# Side-chain replacements in a minibinder against an Lsr2 family protein

The target was an Lsr2 family protein from Actinomycetes.

Target sequence: MKTTKTITEVFDDFDGTPADQSVRFAFNGATYEIDLTRAHFEEFAEALQPWIKAGRRIGSGAPRSLKKRRKRTQREVEEAASISMANAKMRKWAGENGYTVSPKGRIPQKVVEAYLEANPNE

Starting binder sequence: SISVEFIVKDFIEWLKSEGKPVTVDSLELFWDYYMIYSDYNEEELDEMEDRADEIRELAEKLIRELNQ

Computed backbone of the complex, before any changes:
């Protein structure tokens, strides 16, 4: 039996390190996509902020669909696993301490704060 | 199996927690959240993709209701 696995890695378009997200933007009738680290995304967003504030949002013409999902990079898989392990600890503690949390997704900030107060070395 | 309602509500709460706009255009960030910042496994992410139209429709509805 042969099994084929395709791994796609995405790198920041400025420095070639692993990217955290893709950003799509349009300017003067052309649409662009750029892959950025979180730091470069924040820098880009800050640079745009004055123009966004001064401008008028126009974004109601066509229905938007979710983009097709790409497969995770190895780094993204490792990051998700780390988040999952930390969340599992918090959910276990939360159940033992009377909090109701979902088995998946974001843990409410109230629960996170309570966990950290009870477990200060975490 | 996944819960579309929970997923959409969780995404909206993530947008708020990050100080990001809660708009229909913010759906372009949907996979960024669930691929990097969420603990869903690959099978669950594939199910989300299979049900993307359900997710989009509910997300647009709830976002528009929040912005009324």
């Amino acid at each position: 039996m042969k099994t084929t696995k395709t791994i796609t890695e995405v790198f920041d378009d400025f420095d070639g390190t692993p990217a955290d997200q893709s950003v799509r933007f349009a300017f003067n009738g052309a649409t662009y996509e750029i892959d950025l680290t979180r730091a470069h995304f924040e820098e880009f967003a800050e640079a745009l902020q004055p123009w966004i504030k001064a401008g008028r949002r126009i974004g109601s013409g066509a229905p938007r669909s979710l983009k097709k999902r790409r497969k995770r990079t190895q780094r993204e898989v490792e990051e998700a696993a780390s988040i999952s392990m930390a969340n599992a600890k918090m959910r276990k503690w939360a159940g033992e301490n009377g909090y109701t949390v979902s088995p998946k997704g974001r843990i409410p900030q109230k629960v996170v704060e309570a966990y950290l107060e009870a477990n200060p070395n975490e | 199996s996944i819960s579309v309602e929970f997923i959409v509500k969780d995404f909206i709460e993530w947008l708020k927690s990050e100080g990001k706009p809660v708009t229909v255009d913010s759906l372009e960030l949907f996979w960024d959240y669930y691929m990097i910042y969420s603990d869903y496994n690959e099978e669950e992410l594939d199910e989300m993709e299979d049900r993307a139209d359900e997710i989009r429709e509910l997300a647009e509805k709830l976002i528009r209701e929040l912005n009324q």

All structures and binding outcomes described here came from computational prediction, and none was measured.

## Design 1: R56→W

The replacement evaluated was R56→W, and the result was a tighter predicted binder than the starting design. In binder helix 3, arginine had rested against target R64 and S65. Tryptophan lay against target R57, G61, A62, P63 and L66 and hydrogen-bonded to the G61 backbone. Its broad ring probably suited this largely nonpolar stretch, although the pose also shifted and altered other contacts. W56 was carried forward.

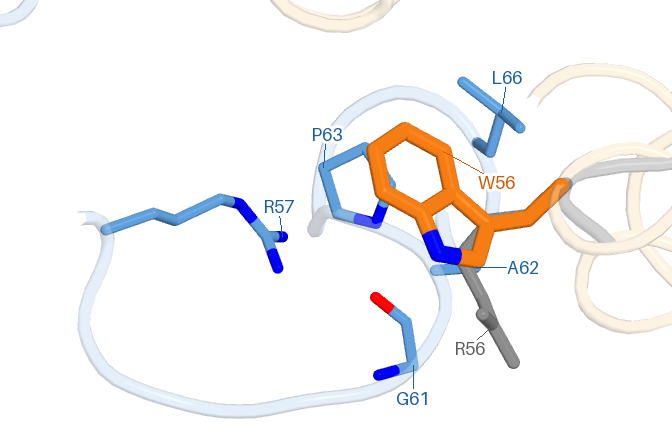
R56→W (old side chain gray, new orange) with target R57, G61, A62, P63 and L66 (blue), the old binder superposed on the new pose. Only one of the repeated predictions is pictured each time, with dashes for its possible hydrogen bonds; the description keeps to bonds found in a majority of the models.

## Design 2: D39→T

Predicted binding by the D39→T variant trailed that of the best design so far. In the binder's loop, aspartate had formed a salt bridge with target R91 and hydrogen bonds with N87, K104 and G105. Threonine merely leaned on target I83 and S84, apparently too little to offset the lost polar interactions. D39 was retained.

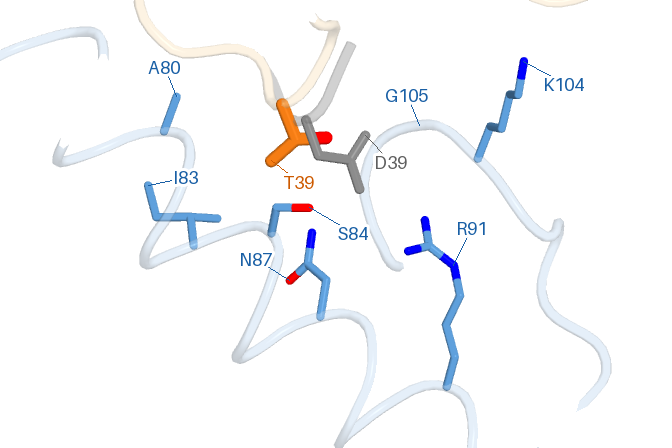
D39→T among target I83, S84, N87, R91, K104 and G105.

## Design 3: L27→I

The binder bearing L27→I was predicted to perform like the best design so far. Either side chain at this helix 2 position touched target L66, suggesting that the hydrophobic contact tolerated a change in branching. The replacement was not kept.

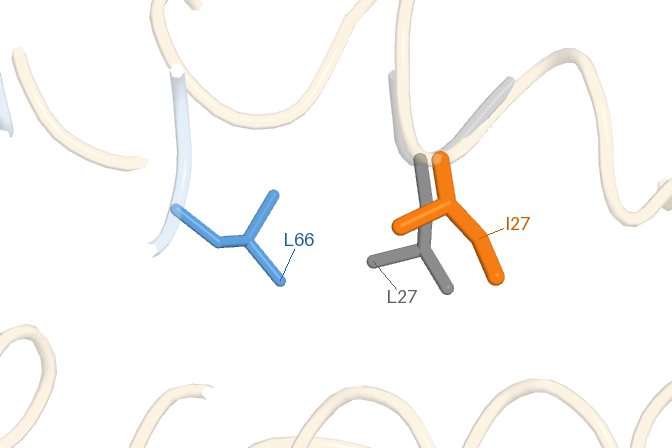
L27→I beside target L66.

## Design 4: D39→Y

When D39→Y was applied, computed binding stayed about level with the best design so far. The salt bridge to target R91 and hydrogen bond to N87 disappeared, but tyrosine lay against target G105 and R106, with a main-chain hydrogen bond to G105. Binder Y37 also gained a hydrogen bond to target R38. These gains may have supplied the compensation that threonine lacked. D39 stayed.

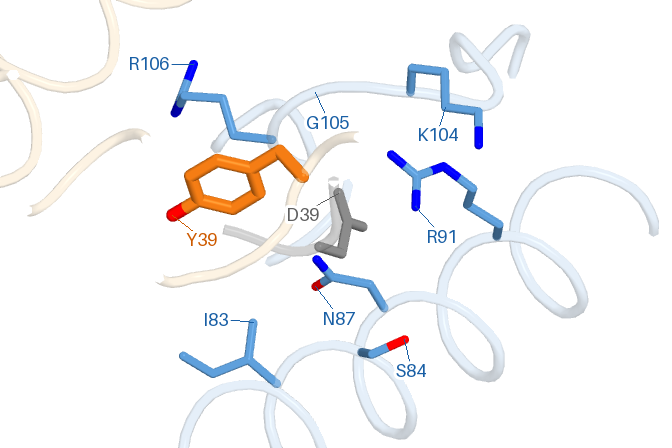
D39→Y with target N87, R91, K104, G105 and R106.

## Design 5: D32→L

Under D32→L, the modelled interface became neither stronger nor weaker. Aspartate in helix 2 had only grazed target S65, R69 and R70, whereas leucine settled against target Q21 and R70. Binder W56 meanwhile lost contact with target L66, so gains and losses may have cancelled. Leucine was not adopted.

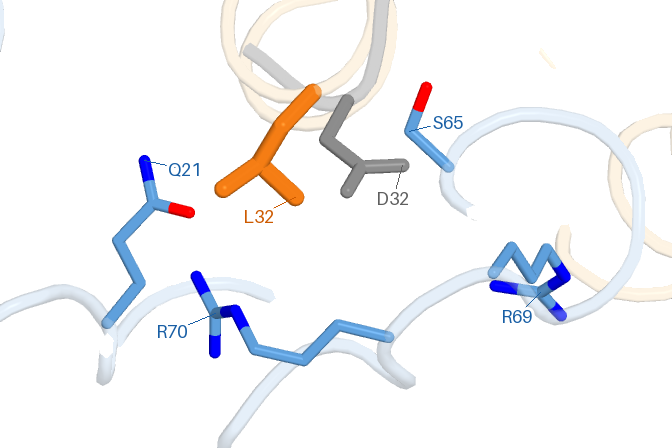
D32→L with target Q21, S65, R69 and R70.

## Design 6: I36→Q

Evaluation of I36→Q gave a looser predicted binder than the best design so far. Isoleucine, at the end of helix 2, had nestled against target R70, R72 and E76, its backbone hydrogen-bonded to R72. Glutamine instead bonded to the backbone of target D20. A branched hydrophobic residue probably fitted the aliphatic stems of those charged side chains better, and I36 remained.

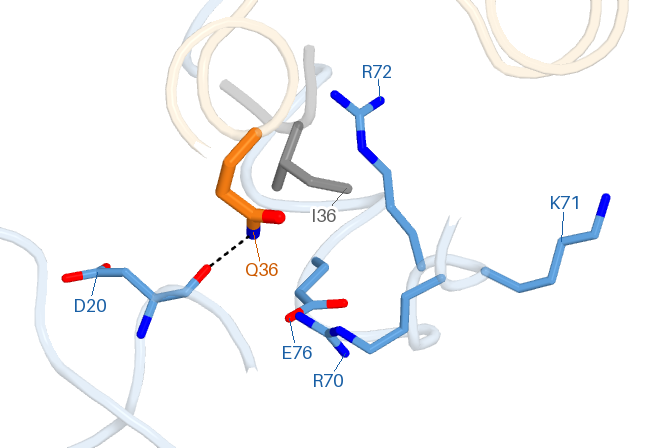
I36→Q with target D20, R70, R72 and E76.

## Design 7: Y34→F

Predicted binding by the Y34→F variant surpassed that of the best design so far. Neither ring at this helix 2 position made a persistent contact with the target, so the contacts did not explain the benefit of removing the hydroxyl. F34 was carried forward with W56.

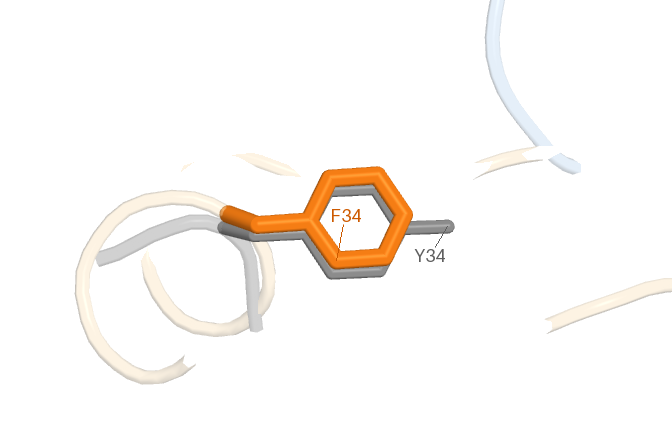
Y34→F, with no target residue near enough to be drawn.

## Design 8: S38→A

The binder bearing S38→A was predicted to outperform the best design so far by a wide margin. Serine in the loop had made no lasting target contact. Alanine sat against target G105, and their backbones formed a hydrogen bond. Binder Y37 and D39 gained hydrogen bonds to target N87 and S84, respectively, suggesting that a small nonpolar side chain helped seat the whole loop. A38 joined F34 and W56.

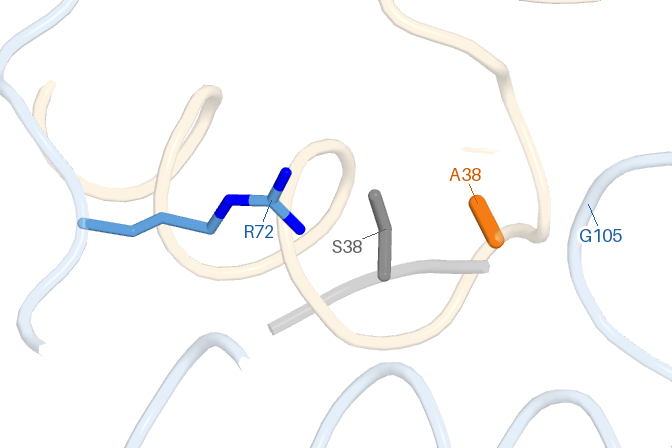
S38→A with target R72 and G105.

## Design 9: A38→I

When A38→I was applied, computed binding fell sharply. Isoleucine still touched target G105, but the main-chain hydrogen bond was gone, and binder Y37 and D39 lost their hydrogen bonds to target N87. The bulkier side chain probably kept the loop from approaching closely. A38 was retained.

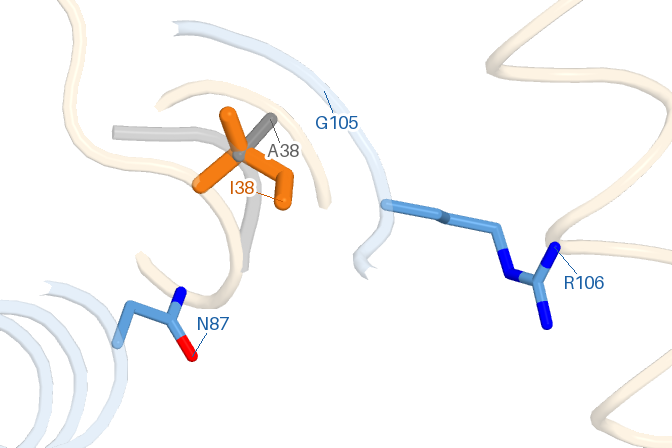
A38→I with target N87, G105 and R106.

## Design 10: L45→D

Under L45→D, the modelled interface became weaker. Both residues at this helix 3 position contacted target R69, but aspartate formed no salt bridge despite its complementary charge. Leucine may have covered the arginine's hydrocarbon stem better, although contacts around target K104 to R106 also rearranged. The replacement was discarded.

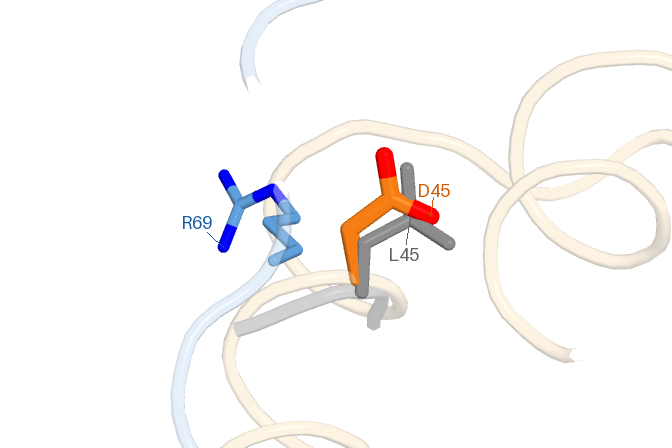
L45→D beside target R69.

## Design 11: E49→L

The replacement evaluated was E49→L, and the resulting binder was expected to bind more loosely than the best design so far. Leucine preserved the packing of helix 3 against target K67, K68 and R69, but lost glutamate's salt bridge to R69 and hydrogen bond to its backbone. The salt bridge from binder D32 to target R70 also disappeared. Packing alone seemed insufficient along this basic stretch, and E49 stayed.

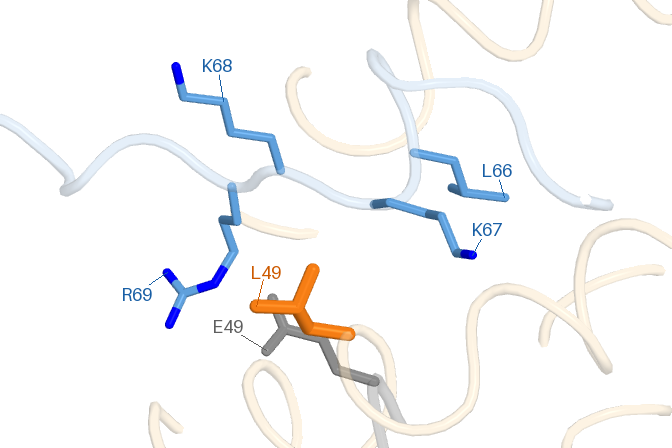
E49→L with target L66, K67, K68 and R69.

## Design 12: E13→D

Predicted binding by the E13→D variant resembled that of the best design so far. Both acidic side chains in helix 1 only brushed target R106, so shortening the residue presumably disturbed little. The replacement was not carried forward.

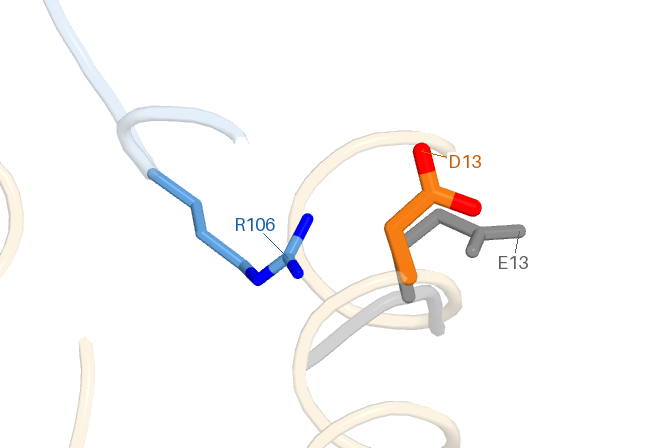
E13→D near target R106.

## Design 13: E28→S

The binder bearing E28→S was predicted to underperform the best design so far severely. Glutamate in helix 2 had made only marginal contact with target Q49, yet the serine variant could not be placed reliably on the target. That faint contact did not explain the loss, though serine's lower helix propensity might have contributed. E28 was retained.

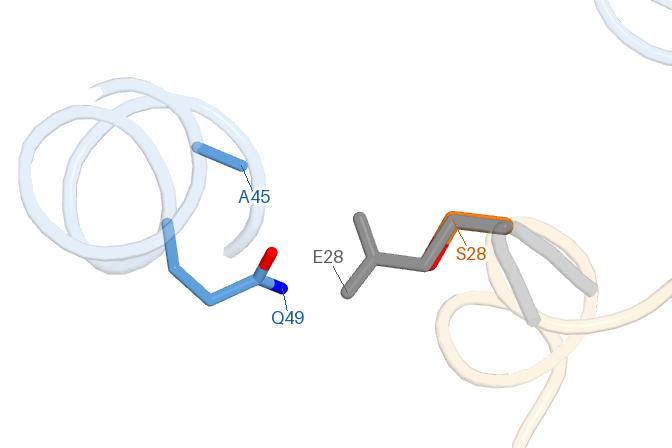
E28→S with target A45 and Q49, the variant superposed on the earlier design's pose.

## Design 14: E42→A

When E42→A was applied to the binder, computed binding stayed essentially flat. Glutamate in helix 3 had formed salt bridges with target R69 and R72, while alanine scarcely reached R69. Those bridges appeared dispensable, perhaps because binder D46 and E49 also paired with R69. Alanine was not adopted.

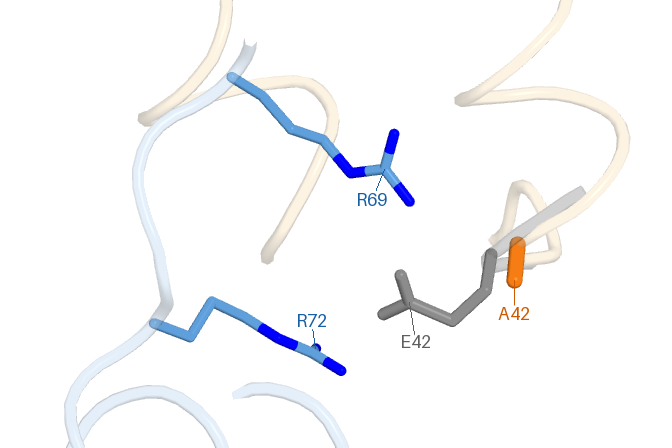
E42→A with target R69 and R72.

## Design 15: D39→E

Under D39→E, the modelled interface weakened. Glutamate kept the salt bridge to target R91 and hydrogen bonds to N87 and K104, but not the hydrogen bond to S84. Binder Y37 lost its bond to target N87, and binder A38 its packing against target G105. The extra methylene probably unsettled the loop despite the conserved charge. D39 remained.

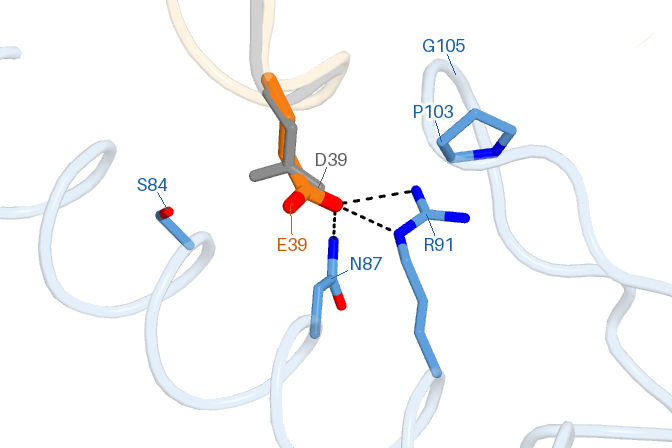
D39→E with target S84, N87, R91, P103 and G105.

## Design 16: Y33→G

Evaluation of Y33→G gave a far looser predicted binder than the best design so far. Tyrosine had hydrogen-bonded to the backbone of target R106, whereas glycine only skimmed target E42. Binder F30 lost its contact with target L66, and binder W31 its hydrogen bond to target S65. Besides removing a bond, glycine may have destabilized helix 2. Y33 was kept.

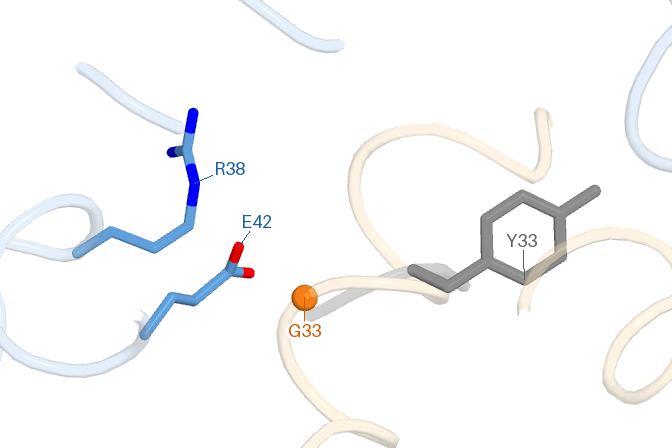
Y33→G with target R38 and E42, the old binder superposed on the new pose.

## Design 17: E13→R

Predicted binding by the E13→R variant was similar to that of the best design so far. Like glutamate and aspartate, arginine hardly engaged target R106. Tolerance of a charge reversal suggested that this position was peripheral to the interface. E13 was left in place.

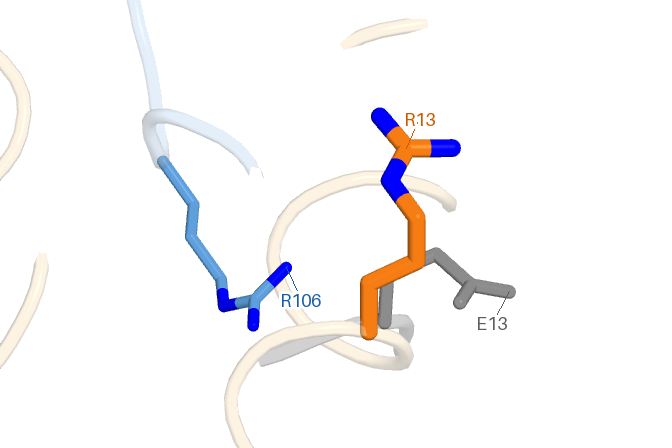
E13→R near target R106.

## Design 18: F6→L

The binder bearing F6→L was predicted to underperform the best design so far. Phenylalanine in helix 1 had rested on target S102 and K104, while leucine held no stable contact. The longer, flat ring was probably needed to reach this target loop, and F6 was retained.

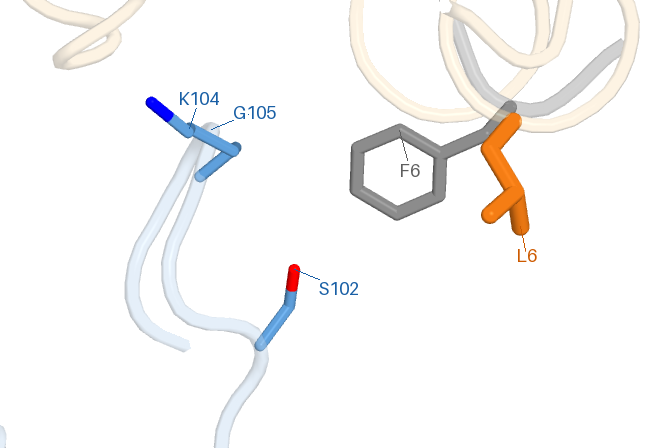
F6→L with target S102, K104 and G105.

## Final design and interface preferences

The best design overall was design 8, carrying Y34→F/S38→A/R56→W. It was predicted to bind far better than the starting design, and its interface was modelled with confidence.

Final binder sequence: SISVEFIVKDFIEWLKSEGKPVTVDSLELFWDYFMIYADYNEEELDEMEDRADEIWELAEKLIRELNQ

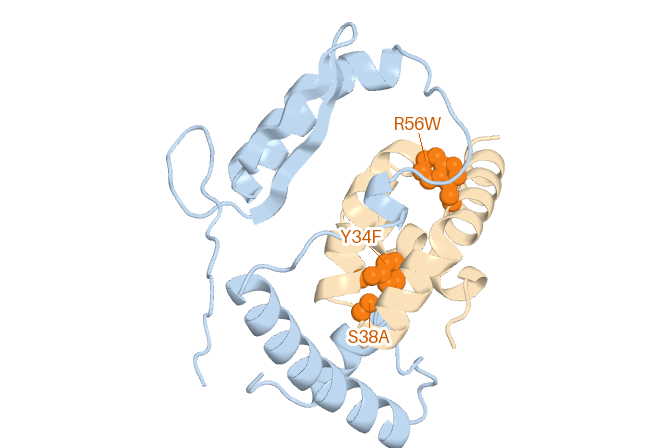
The final complex, with the target pale blue, the binder pale orange and the side chains of Y34→F/S38→A/R56→W as orange spheres.

The predictions favored a binder loop fitted closely against target S84, N87, R91, K104 and G105, with a small alanine at position 38 and a short carboxylate at 39. Tyrosine at 39 performed comparably through different contacts, but was examined only before A38 was introduced.

Along the target's basic stretch from K67 to R72, the predictions favored a mixture of charge and packing: glutamate at binder position 49 and hydrophobic side chains at 36 and 45. Aromatic residues were preferred at binder position 56, against target G61 to L66, and at 6 and 33, against target S102 to R106. Binder F34 and E28 were also favored, for reasons the contacts did not reveal, while positions 13, 27, 32 and 42 tolerated the replacements tried.

The predictions argued most strongly against a bulky branched residue at binder position 38, glycine at 33 and serine at 28. They also disfavored threonine or glutamate at 39, leucine at 6 or 49, glutamine at 36 and aspartate at 45, where an added acidic residue lowered predicted binding even beside a target arginine.